Reading a nanobody interface on a monooxygenase

An arginine stands on a helix near the N terminus of our target, a monooxygenase, offering both a positive charge and a long side chain to lean against. Our binder is a nanobody that covers this helix, some neighboring strands and a second helix. Every complex here is a computer model, and every binding outcome is a prediction, not a measurement.

Target sequence: MPQDGPNVDVEIDPAHFRDVLGNYPTGVCVITASHASNGAVGIVVGSFGSVSLDPPLVAFYIGKGSGSWPQVRECGQFCVNVLGEDQLDLCGRIASRREDKFHDVAHRLTENGMPVLDDVVAYIECAIDAEIDAGDHFIVLGRVINLTTERDVGPLLFFRGGYGRFKELDE

Starting binder sequence: EVQLVESGGGLVQTGGSLRLSCTASGSIFSLMWLGWYRQVPGTQYELVAGISVRGGTNYEDSVKGRFTISRDNAKNTLYLQMNSLKPEDTGMYYCAGGYDLDTEYSWGQGTQVTVSS

Backbone model:
Amino acid sequence: MPQDGPNVDVEIDPAHFRDVLGNYPTGVCVITASHASNGAVGIVVGSFGSVSLDPPLVAFYIGKGSGSWPQVRECGQFCVNVLGEDQLDLCGRIASRREDKFHDVAHRLTENGMPVLDDVVAYIECAIDAEIDAGDHFIVLGRVINLTTERDVGPLLFFRGGYGRFKELDE
Amino acid sequence: EVQLVESGGGLVQTGGSLRLSCTASGSIFSLMWLGWYRQVPGTQYELVAGISVRGGTNYEDSVKGRFTISRDNAKNTLYLQMNSLKPEDTGMYYCAGGYDLDTEYSWGQGTQVTVSS
């Protein structure tokens, strides 16, 4: 078998790509910030994860087409809101195209001025550490400055194009 | 990019039925989670019903047993069958959905449902 490195010029069908990657389950998070001109802004992501303990870093991925990401970027800081299994309706409201997404969304500001949504499982306050160009997305690193568990409830999950709940293994 | 267009709204008496349709442009309809939202002006959007890629359904408690969400992937169409309608069901109905959480949902422009007493 002739062996140069793998052929990276292969065209991958976007629909197939999404179908296969849907087999990897995620949580559901809302990235929030308080913009000086626009008030509270938010972005739904499933790509959240921890990166490092020292320094304490987290990351998520965001599409370059996001209308809300430039507003969060201008803030220089954000909060990650981990949604509970009972918060699918909230997820949809944040994902809406309303001019003021937060008009009727219950939230408070932290001491650092970041919006925290009511009744989330947990929230993580971050300063933006890096924004890395990754094709049609950015990888955003957050330097964690505060984090808290708010409720003892199961998370909202996304898996194979559907929302679900966590169930512990029986055995 | 997906564009969604709702139809089938209208004026109906209490106890009546309507069937809403939402037609999608684009080739990725079958890969999307899809839902119907409703809004009374001045209130928050409410998720009425959702349907997964694999056909699992989820309903708001107030509509269970009266509304049925379904999808026809061959026709790129999402449906909401609404039976036993009540005045409280009055609102603008939107179809919305997406295929991953890094992308904002696609939303239609809405179709009005008015249930008279």
């Amino acid at each position: 078998m002739p062996q140069d490195g793998p052929n990276v010029d292969v065209e991958i069908d976007p629909a197939h790509f999404r179908d296969v990657l849907g087999n990897y389950p995620t949580g559901v998070c809302v990235i929030t910030a308080s913009h000086a001109s626009n008030g509270a802004v938010g972005i739904v992501v499933g790509s959240f994860g921890s990166v490092s303990l020292d320094p304490p870093l987290v990351a998520f991925y965001i599409g370059k087409g996001s209308g809300s990401w430039p507003q969060v970027r201008e803030c220089g800081q954000f909060c990650v809101n981990v949604l509970g299994e009972d918060q699918l309706d909230l997820c949809g409201r944040i994902a809406s195209r309303r001019e003021d997404k937060f008009h009727d969304v219950a939230h408070r500001l932290t001491e650092n001025g970041m919006p925290v949504l009511d009744d989330v499982v947990a929230y993580i306050e971050c300063a933006i550490d890096a924004e890395i160009d990754a094709g049609d997305h950015f990888i955003v690193l957050g330097r964690v400055i505060n984090l808290t568990t708010e409720r003892d409830v199961g998370p909202l999950l996304f898996f194979r194009g559907g929302y679900g709940r966590f169930k512990e293994l029986d055995e | 990019e997906v564009q969604l267009v709702e139809s089938g709204g209208g004026l109906v008496q209490t106890g009546g039925s309507l069937r809403l349709s939402c037609t999608a442009s684009g080739s990725i309809f079958s890969l999307m989670w899809l839902g119907w939202y409703r809004q009374v002006p001045g209130t928050q959007y409410e998720l009425v019903a959702g349907i997964s890629v694999r056909g699992g359904t989820n309903y708001e408690d107030s509509v269970k047993g009266r509304f049925t969400i379904s999808r026809d992937n061959a026709k790129n169409t999402l449906y909401l069958q609404m039976n036993s309608l009540k005045p409280e069901d009055t609102g603008m109905y939107y179809c919305a959905g997406g295929y991953d959480l890094d992308t904002e949902y696609s939303w239609g422009q809405g179709t009005q449902v008015t249930v008279s007493s």

Numbering runs sequentially along each chain, without an antibody scheme, and replacements are always in the binder. At the start, CDR3 touches that arginine, target Arg18, and a largely nonpolar patch around target Val28, Val44, Phe158 and Tyr163. CDR1 reaches target Ala15, CDR2 meets target Arg160 and Gly161, and the framework lies along target Leu88 to Arg98.

Trial 1 is Tyr99His, in CDR3, where the tyrosine rests against target Arg18 and hydrogen bonds to it. Our model suggests that recognition of the target is essentially unchanged. Histidine keeps both interactions, so either polar ring seems to serve. Tyr99 stays.

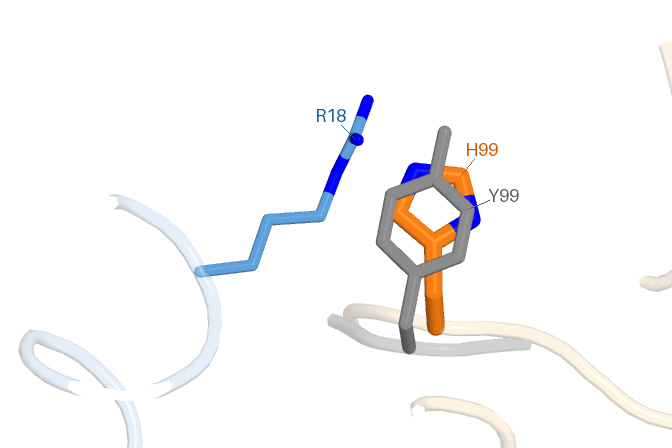
Tyr99His beside target Arg18, with the old side chain in gray, the new one in orange and the target's residues in blue. Each close-up shows one of several predicted models, with close polar atoms joined by dashes; the text goes by what most predictions agree on, which may be fewer bonds.

Trial 2 is Asp100His, replacing a CDR3 aspartate that only grazes target Arg18. The binder is predicted to show about the same affinity as the starting design. Histidine reaches target Leu21, Gly22 and Phe158, but binder Leu101 leaves target Val28, Val45 and Gly46, so gains and losses may cancel. The replacement is set aside.

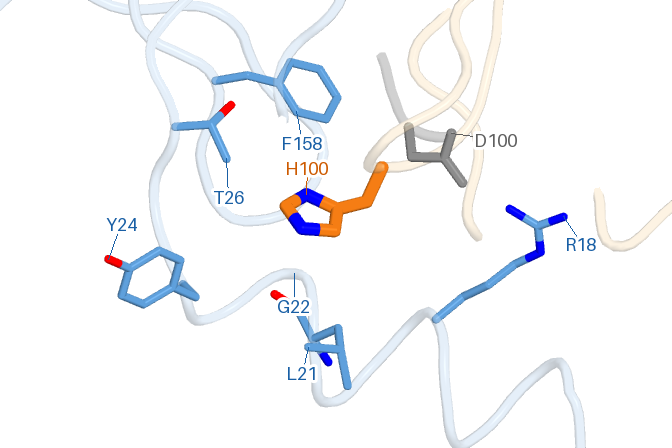
Asp100His with target Arg18, Leu21, Gly22 and Phe158.

Trial 3 is Ser52Tyr, in CDR2, where the serine brushes target Gly161 and Gly162. The variant performs far worse than the starting design in the prediction. No reliable complex emerges, probably because a large ring cannot fit so close to the target's backbone. Ser52 stays.

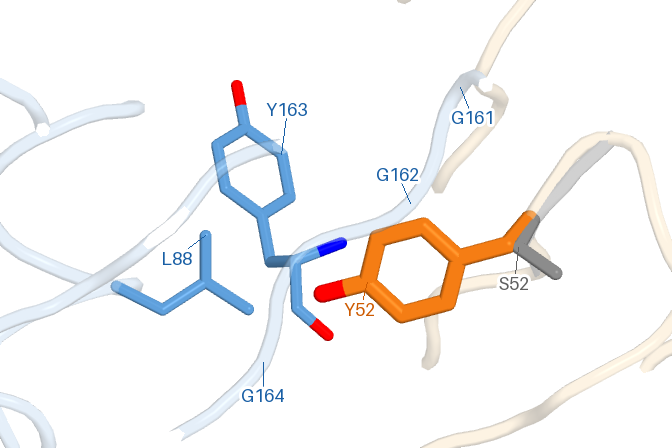
Ser52Tyr laid onto the earlier pose, near target Gly161, Gly162 and Tyr163.

Trial 4 combines Asp100His with Thr103Leu, also in CDR3. The aspartate lightly touches target Arg18, and the threonine has no lasting contact. The predicted effect on target engagement is an improvement. His100 settles against target Leu21 and Gly22, and Leu103 against target Val44 and Phe158. Since histidine alone changes little, leucine appears to make the difference, at least alongside it, presumably by covering nonpolar surface. Both are carried forward.

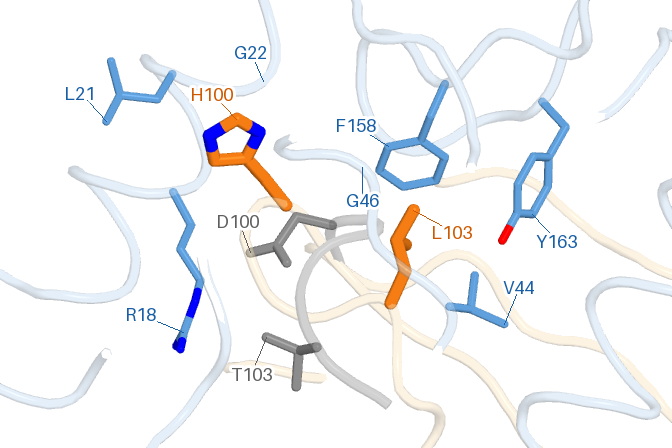
Asp100His and Thr103Leu with target Leu21, Gly22, Val44 and Phe158, the old binder laid onto the new pose.

Trial 5 is Leu103Ile, at the leucine touching target Val44 and Phe158. This likely makes a looser binder than the best design so far. The pose shifts, and isoleucine finds no stable contact. Like threonine, it branches next to the backbone, which may keep it from reaching the patch. Leu103 stays.

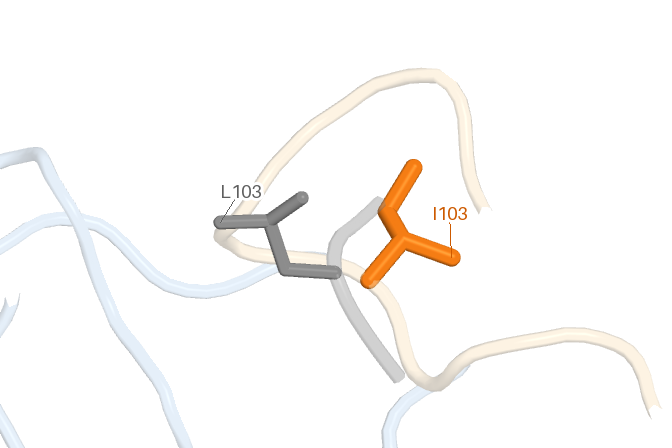
Leu103Ile, with the old binder laid onto the new pose.

Trial 6 is Ile28Asp, in CDR1, where the isoleucine leans on target Arg18. Our model suggests that it enhances recognition. Aspartate forms a salt bridge with Arg18, which also gains a salt bridge from binder Asp102 and a hydrogen bond from the backbone of binder His100. Pairing the arginine's charge seems worth more than nonpolar contact with it. Asp28 joins the best design so far.

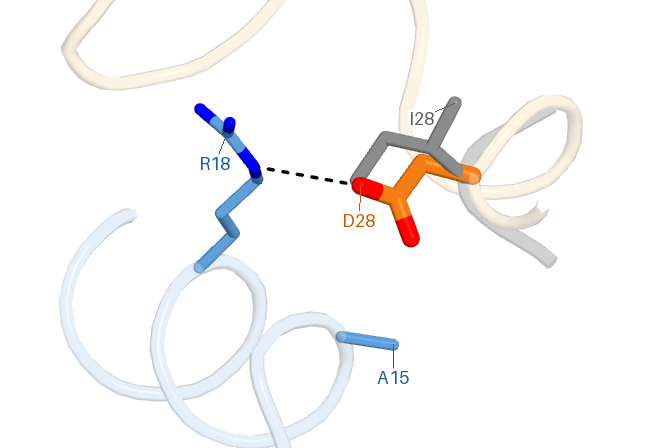
Ile28Asp with target Ala15 and Arg18.

Trial 7 makes His100Tyr and Glu104Ile in CDR3. The histidine touches target Leu21 and Gly22 and bonds through its backbone to target Arg18, while the glutamate hydrogen bonds to target Ser66. We expect a large loss in affinity relative to the best design so far. Tyrosine keeps the packing but not the backbone bond, and isoleucine has no steady partner. The lost hydrogen bonds may be responsible, but we cannot separate the replacements. Neither is kept.

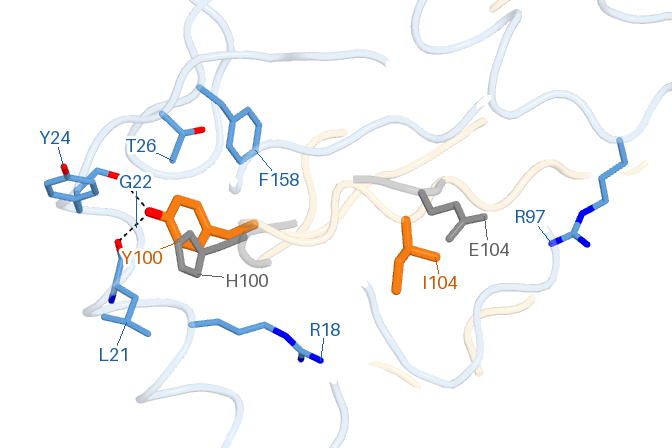
His100Tyr and Glu104Ile with target Arg18, Leu21, Gly22 and Arg97.

Trial 8 is Asp28Val, at the aspartate paired with target Arg18. In the model, the variant performs worse than the best design so far. Valine scarcely reaches the arginine and, though similar to aspartate in size, has no charge to offer it, which likely explains the result. Asp28 stays.

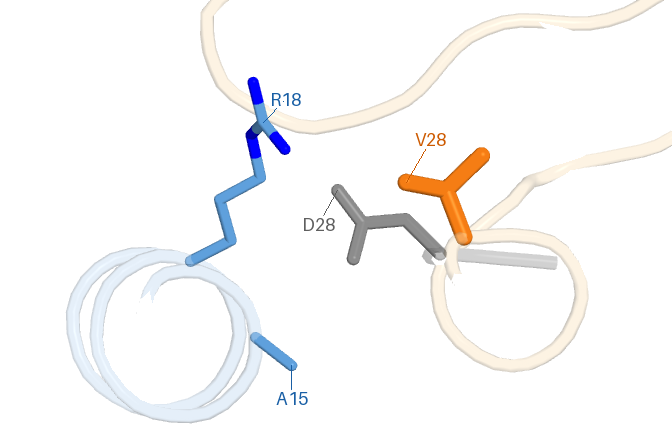
Asp28Val with target Ala15 and Arg18.

Trial 9 is His100Asp, restoring the original residue where histidine meets target Arg18, Leu21 and Gly22. Predicted engagement is reduced relative to the best design so far. Aspartate touches target Phe158 instead and loses the histidine's contacts. A replacement that is neutral in the starting design thus seems to matter once Leu103 and Asp28 are present in the binder. His100 stays.

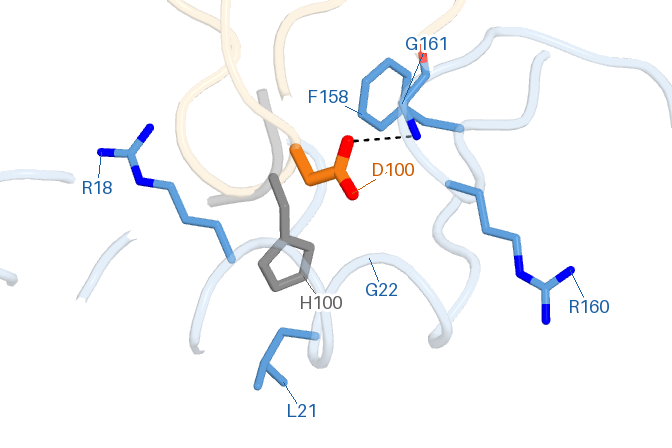
His100Asp with target Arg18, Leu21, Gly22 and Phe158.

Trial 10 pairs Leu101Trp with Glu104Asp in CDR3. By now the leucine rests on target His137, and the glutamate bonds to target Ser66. Together they likely loosen binding relative to the best design so far. Tryptophan reaches target Leu21, Tyr24, Thr26 and Ser47, but the shorter acid loses its bond, as does the binder His100 backbone with target Arg18. The new packing may not repay these losses, though neither replacement can be singled out. Both are dropped.

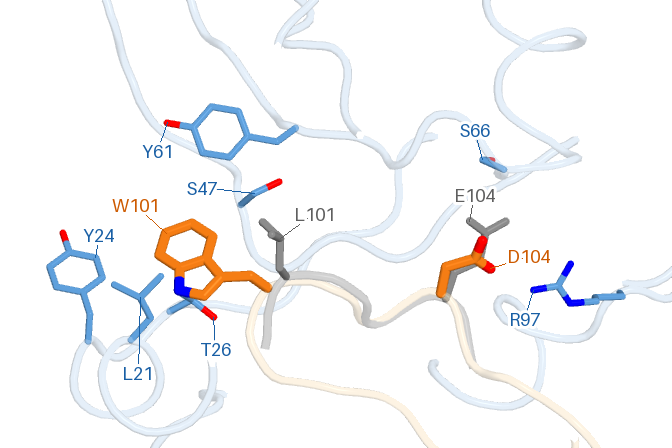
Leu101Trp and Glu104Asp with target Leu21, Tyr24, Thr26, Ser47 and Ser66.

Trial 11 is His100Leu, again at the residue beside target Arg18, Leu21 and Gly22. Our model suggests that it hinders recognition. Leucine lies against Arg18 and Leu21, without the Gly22 contact or the backbone bond. Aspartate and tyrosine also lack that bond, so histidine may be best at seating the loop here, and it stays.

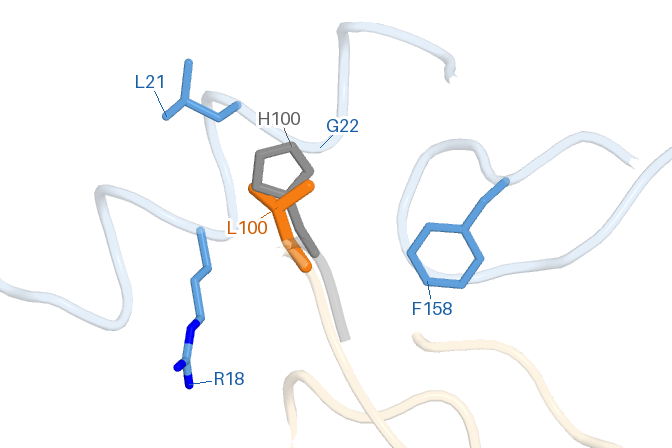
His100Leu with target Arg18, Leu21 and Gly22.

Trial 12 is Asp28Phe, exchanging the salt bridge partner of target Arg18 for an aromatic ring. The binder is expected to lose affinity relative to the best design so far. Rings can stack on arginine, but this one makes no persistent contact. Isoleucine, valine and phenylalanine all trail aspartate, pointing to charge as what this position needs. Asp28 stays.

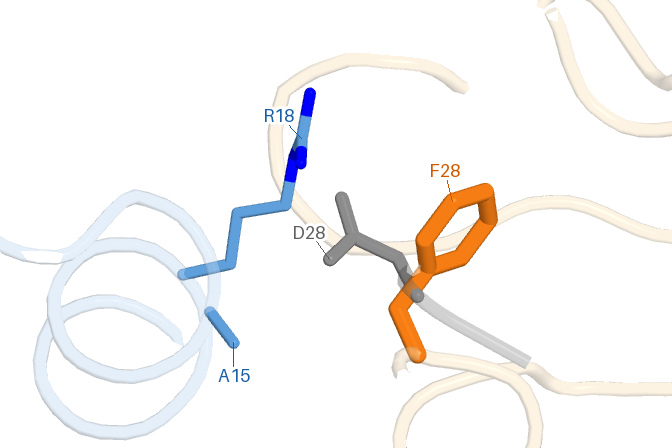
Asp28Phe with target Ala15 and Arg18.

Trial 13 is Tyr105Phe, in CDR3. The tyrosine lies against target Cys91, Gly92 and Ala95 and hydrogen bonds to target Tyr163. The variant is predicted to perform worse than the best design so far. Phenylalanine touches Gly92, Ala95 and Tyr163 but has no hydroxyl to bond with, suggesting that Tyr163 prefers a polar partner. Tyr105 stays.

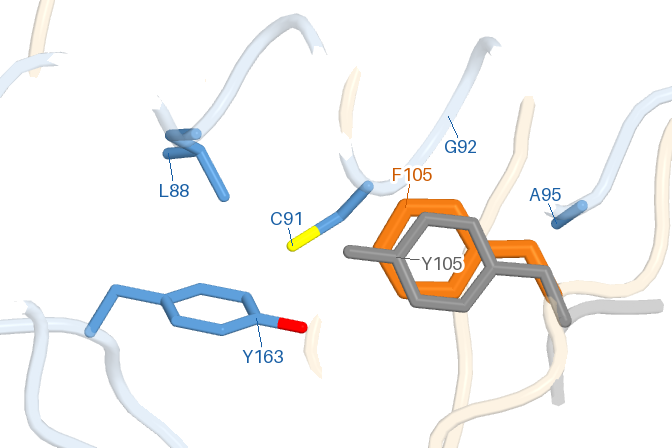
Tyr105Phe with target Cys91, Gly92, Ala95 and Tyr163.

Trial 14 combines Tyr99Trp and Leu103Tyr. The tyrosine contacts target Arg18, and the leucine target Val28, Val44 and Phe158. Modeled engagement falls below that of the best design so far. Trp99 still meets Arg18, but the pose shifts, Tyr103 moves to target His137, and binder His100 loses its hold on the helix. The added bulk may displace the loop, with either replacement a possible cause. Neither is kept.

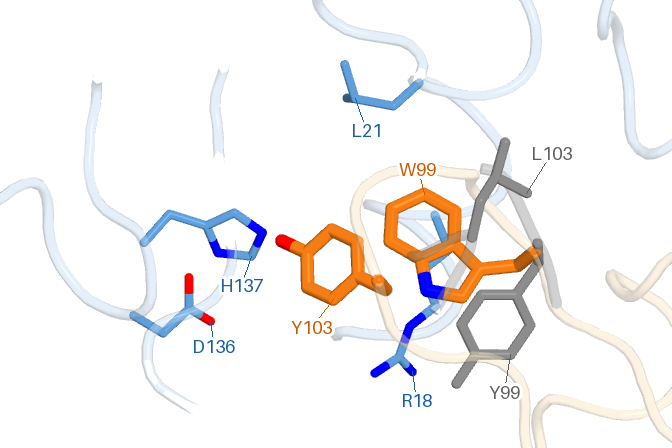
Tyr99Trp and Leu103Tyr with target Arg18, Leu21 and His137, the old binder laid onto the new pose.

Trial 15 applies Ser52Tyr to the best design so far, whose serine still skims target Gly161 and Gly162. It likely makes a far looser binder. Again the model cannot place the binder with confidence, suggesting that changes elsewhere have made no room for a ring. Ser52 stays.

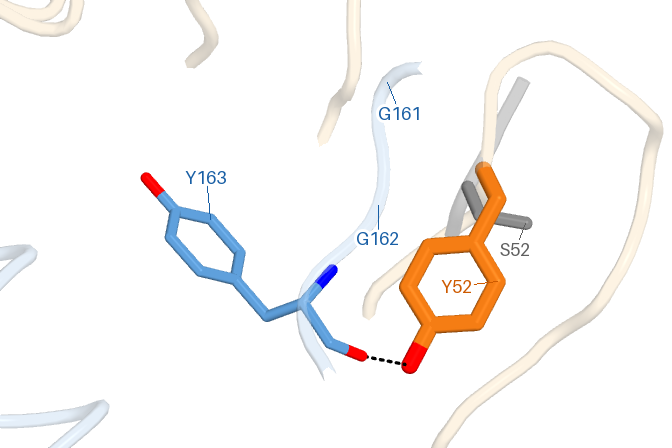
Ser52Tyr with target Gly161, Gly162 and Tyr163.

Trial 16 is Arg54Ser, in CDR2, where the arginine lies against target Arg160, positive charge beside positive charge. Our model suggests that it greatly hinders recognition. No dependable pose remains, although a possible repulsion is gone. Arginines can stack, and that contact may outweigh the like charges, but the cause is uncertain. Arg54 stays.

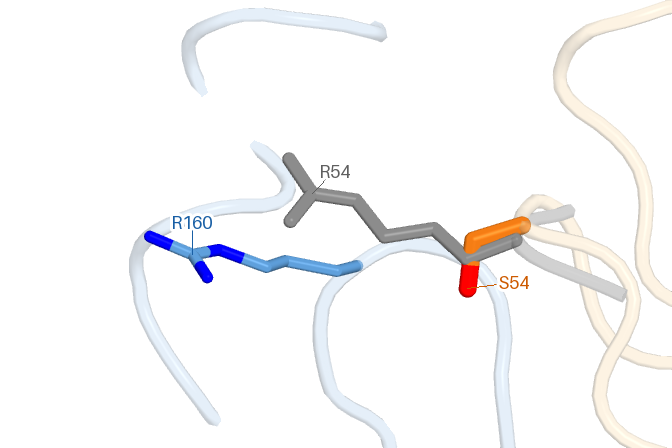
Arg54Ser laid onto the earlier pose, beside target Arg160.

Trial 17 is Gly98Ser, at the base of CDR3, where the glycine makes slight contact with target Phe158. We expect a gain in affinity over the best design so far. Serine hydrogen bonds to target Tyr163, taking over from binder Tyr105, and binder Tyr37 gains a bond to the backbone of target Leu88. A small hydroxyl side chain seems to satisfy Tyr163 without crowding it. Ser98 is carried forward.

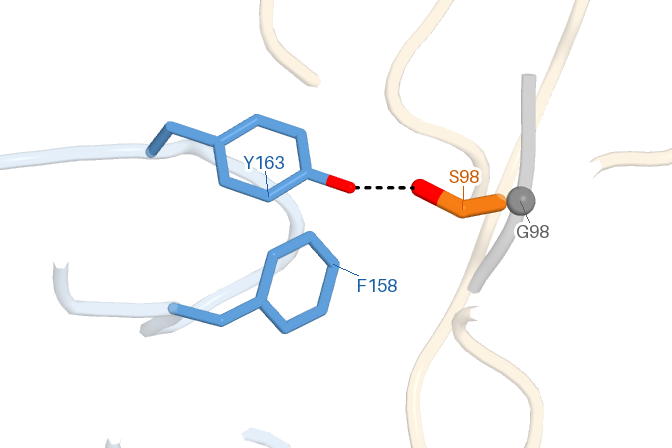
Gly98Ser with target Phe158 and Tyr163.

Trial 18 makes Val53Ile in CDR2 and Leu103Phe in CDR3. The valine touches target Gly161 and bonds to it backbone to backbone, while the leucine covers target Val28, Val45, Gly46 and Phe158. In the prediction, the variant performs far worse than the best design so far. Ile53 keeps the backbone bond and Phe103 fills the patch, but binder Tyr37 and Tyr45 lose hydrogen bonds to target Leu88, Gly92 and Arg93. Extra bulk at either position may unseat the framework, although the contacts do not clearly explain so large a drop. Both are dropped.

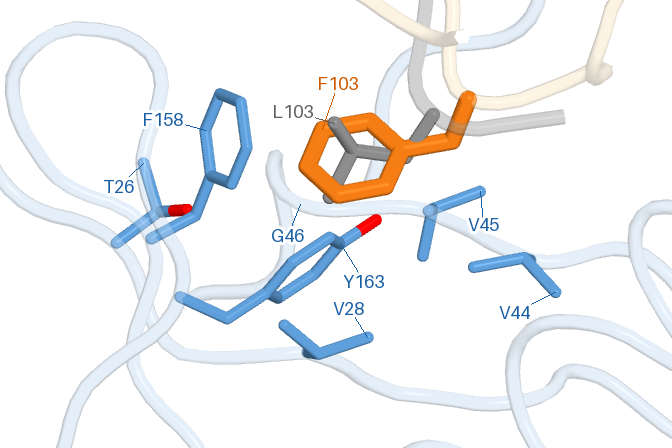
Leu103Phe with target Val28, Val44, Gly46, Phe158 and Tyr163.

The best design overall comes from trial 17 and carries Ile28Asp, Gly98Ser, Asp100His and Thr103Leu. It is predicted to bind far better than the starting design, and its interface is modeled with confidence.

Final binder sequence: EVQLVESGGGLVQTGGSLRLSCTASGSDFSLMWLGWYRQVPGTQYELVAGISVRGGTNYEDSVKGRFTISRDNAKNTLYLQMNSLKPEDTGMYYCAGSYHLDLEYSWGQGTQVTVSS

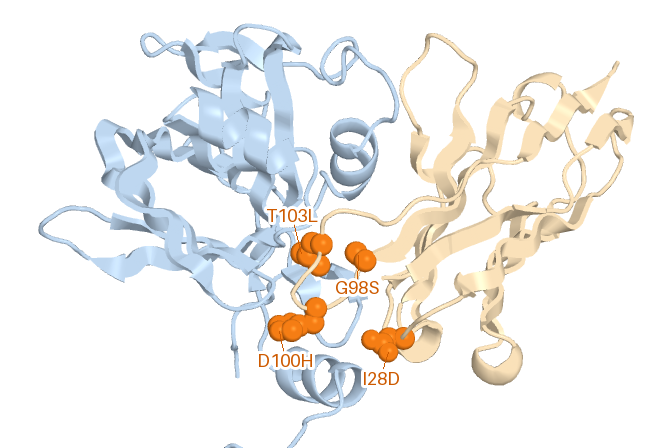
The whole final complex, with the target in pale blue, the binder in pale orange and the side chains that differ from the start as orange spheres.

What does this target want from a binder? The predictions favor negative charge around target Arg18, supplied by binder Asp28 with Asp102 alongside, and histidine at binder position 100 against the same helix. They favor leucine at 103 for the nonpolar patch around target Phe158, and a hydroxyl partner for target Tyr163, finally provided by binder Ser98. In CDR2 they favor a small residue at 52 and arginine at 54. Binder Tyr37, Gln44, Tyr45, Leu47 and Trp107 hold the second helix, though no trial tests them.

The predictions disfavor nonpolar residues at binder position 28, aspartate or leucine at 100 once its neighbors are in place, isoleucine at 103, tyrosine at 52, serine at 54 and phenylalanine at 105. Larger rings at 99, 100, 101 and 103 also fare poorly in the models, but appear only in paired replacements, so that warning is less certain.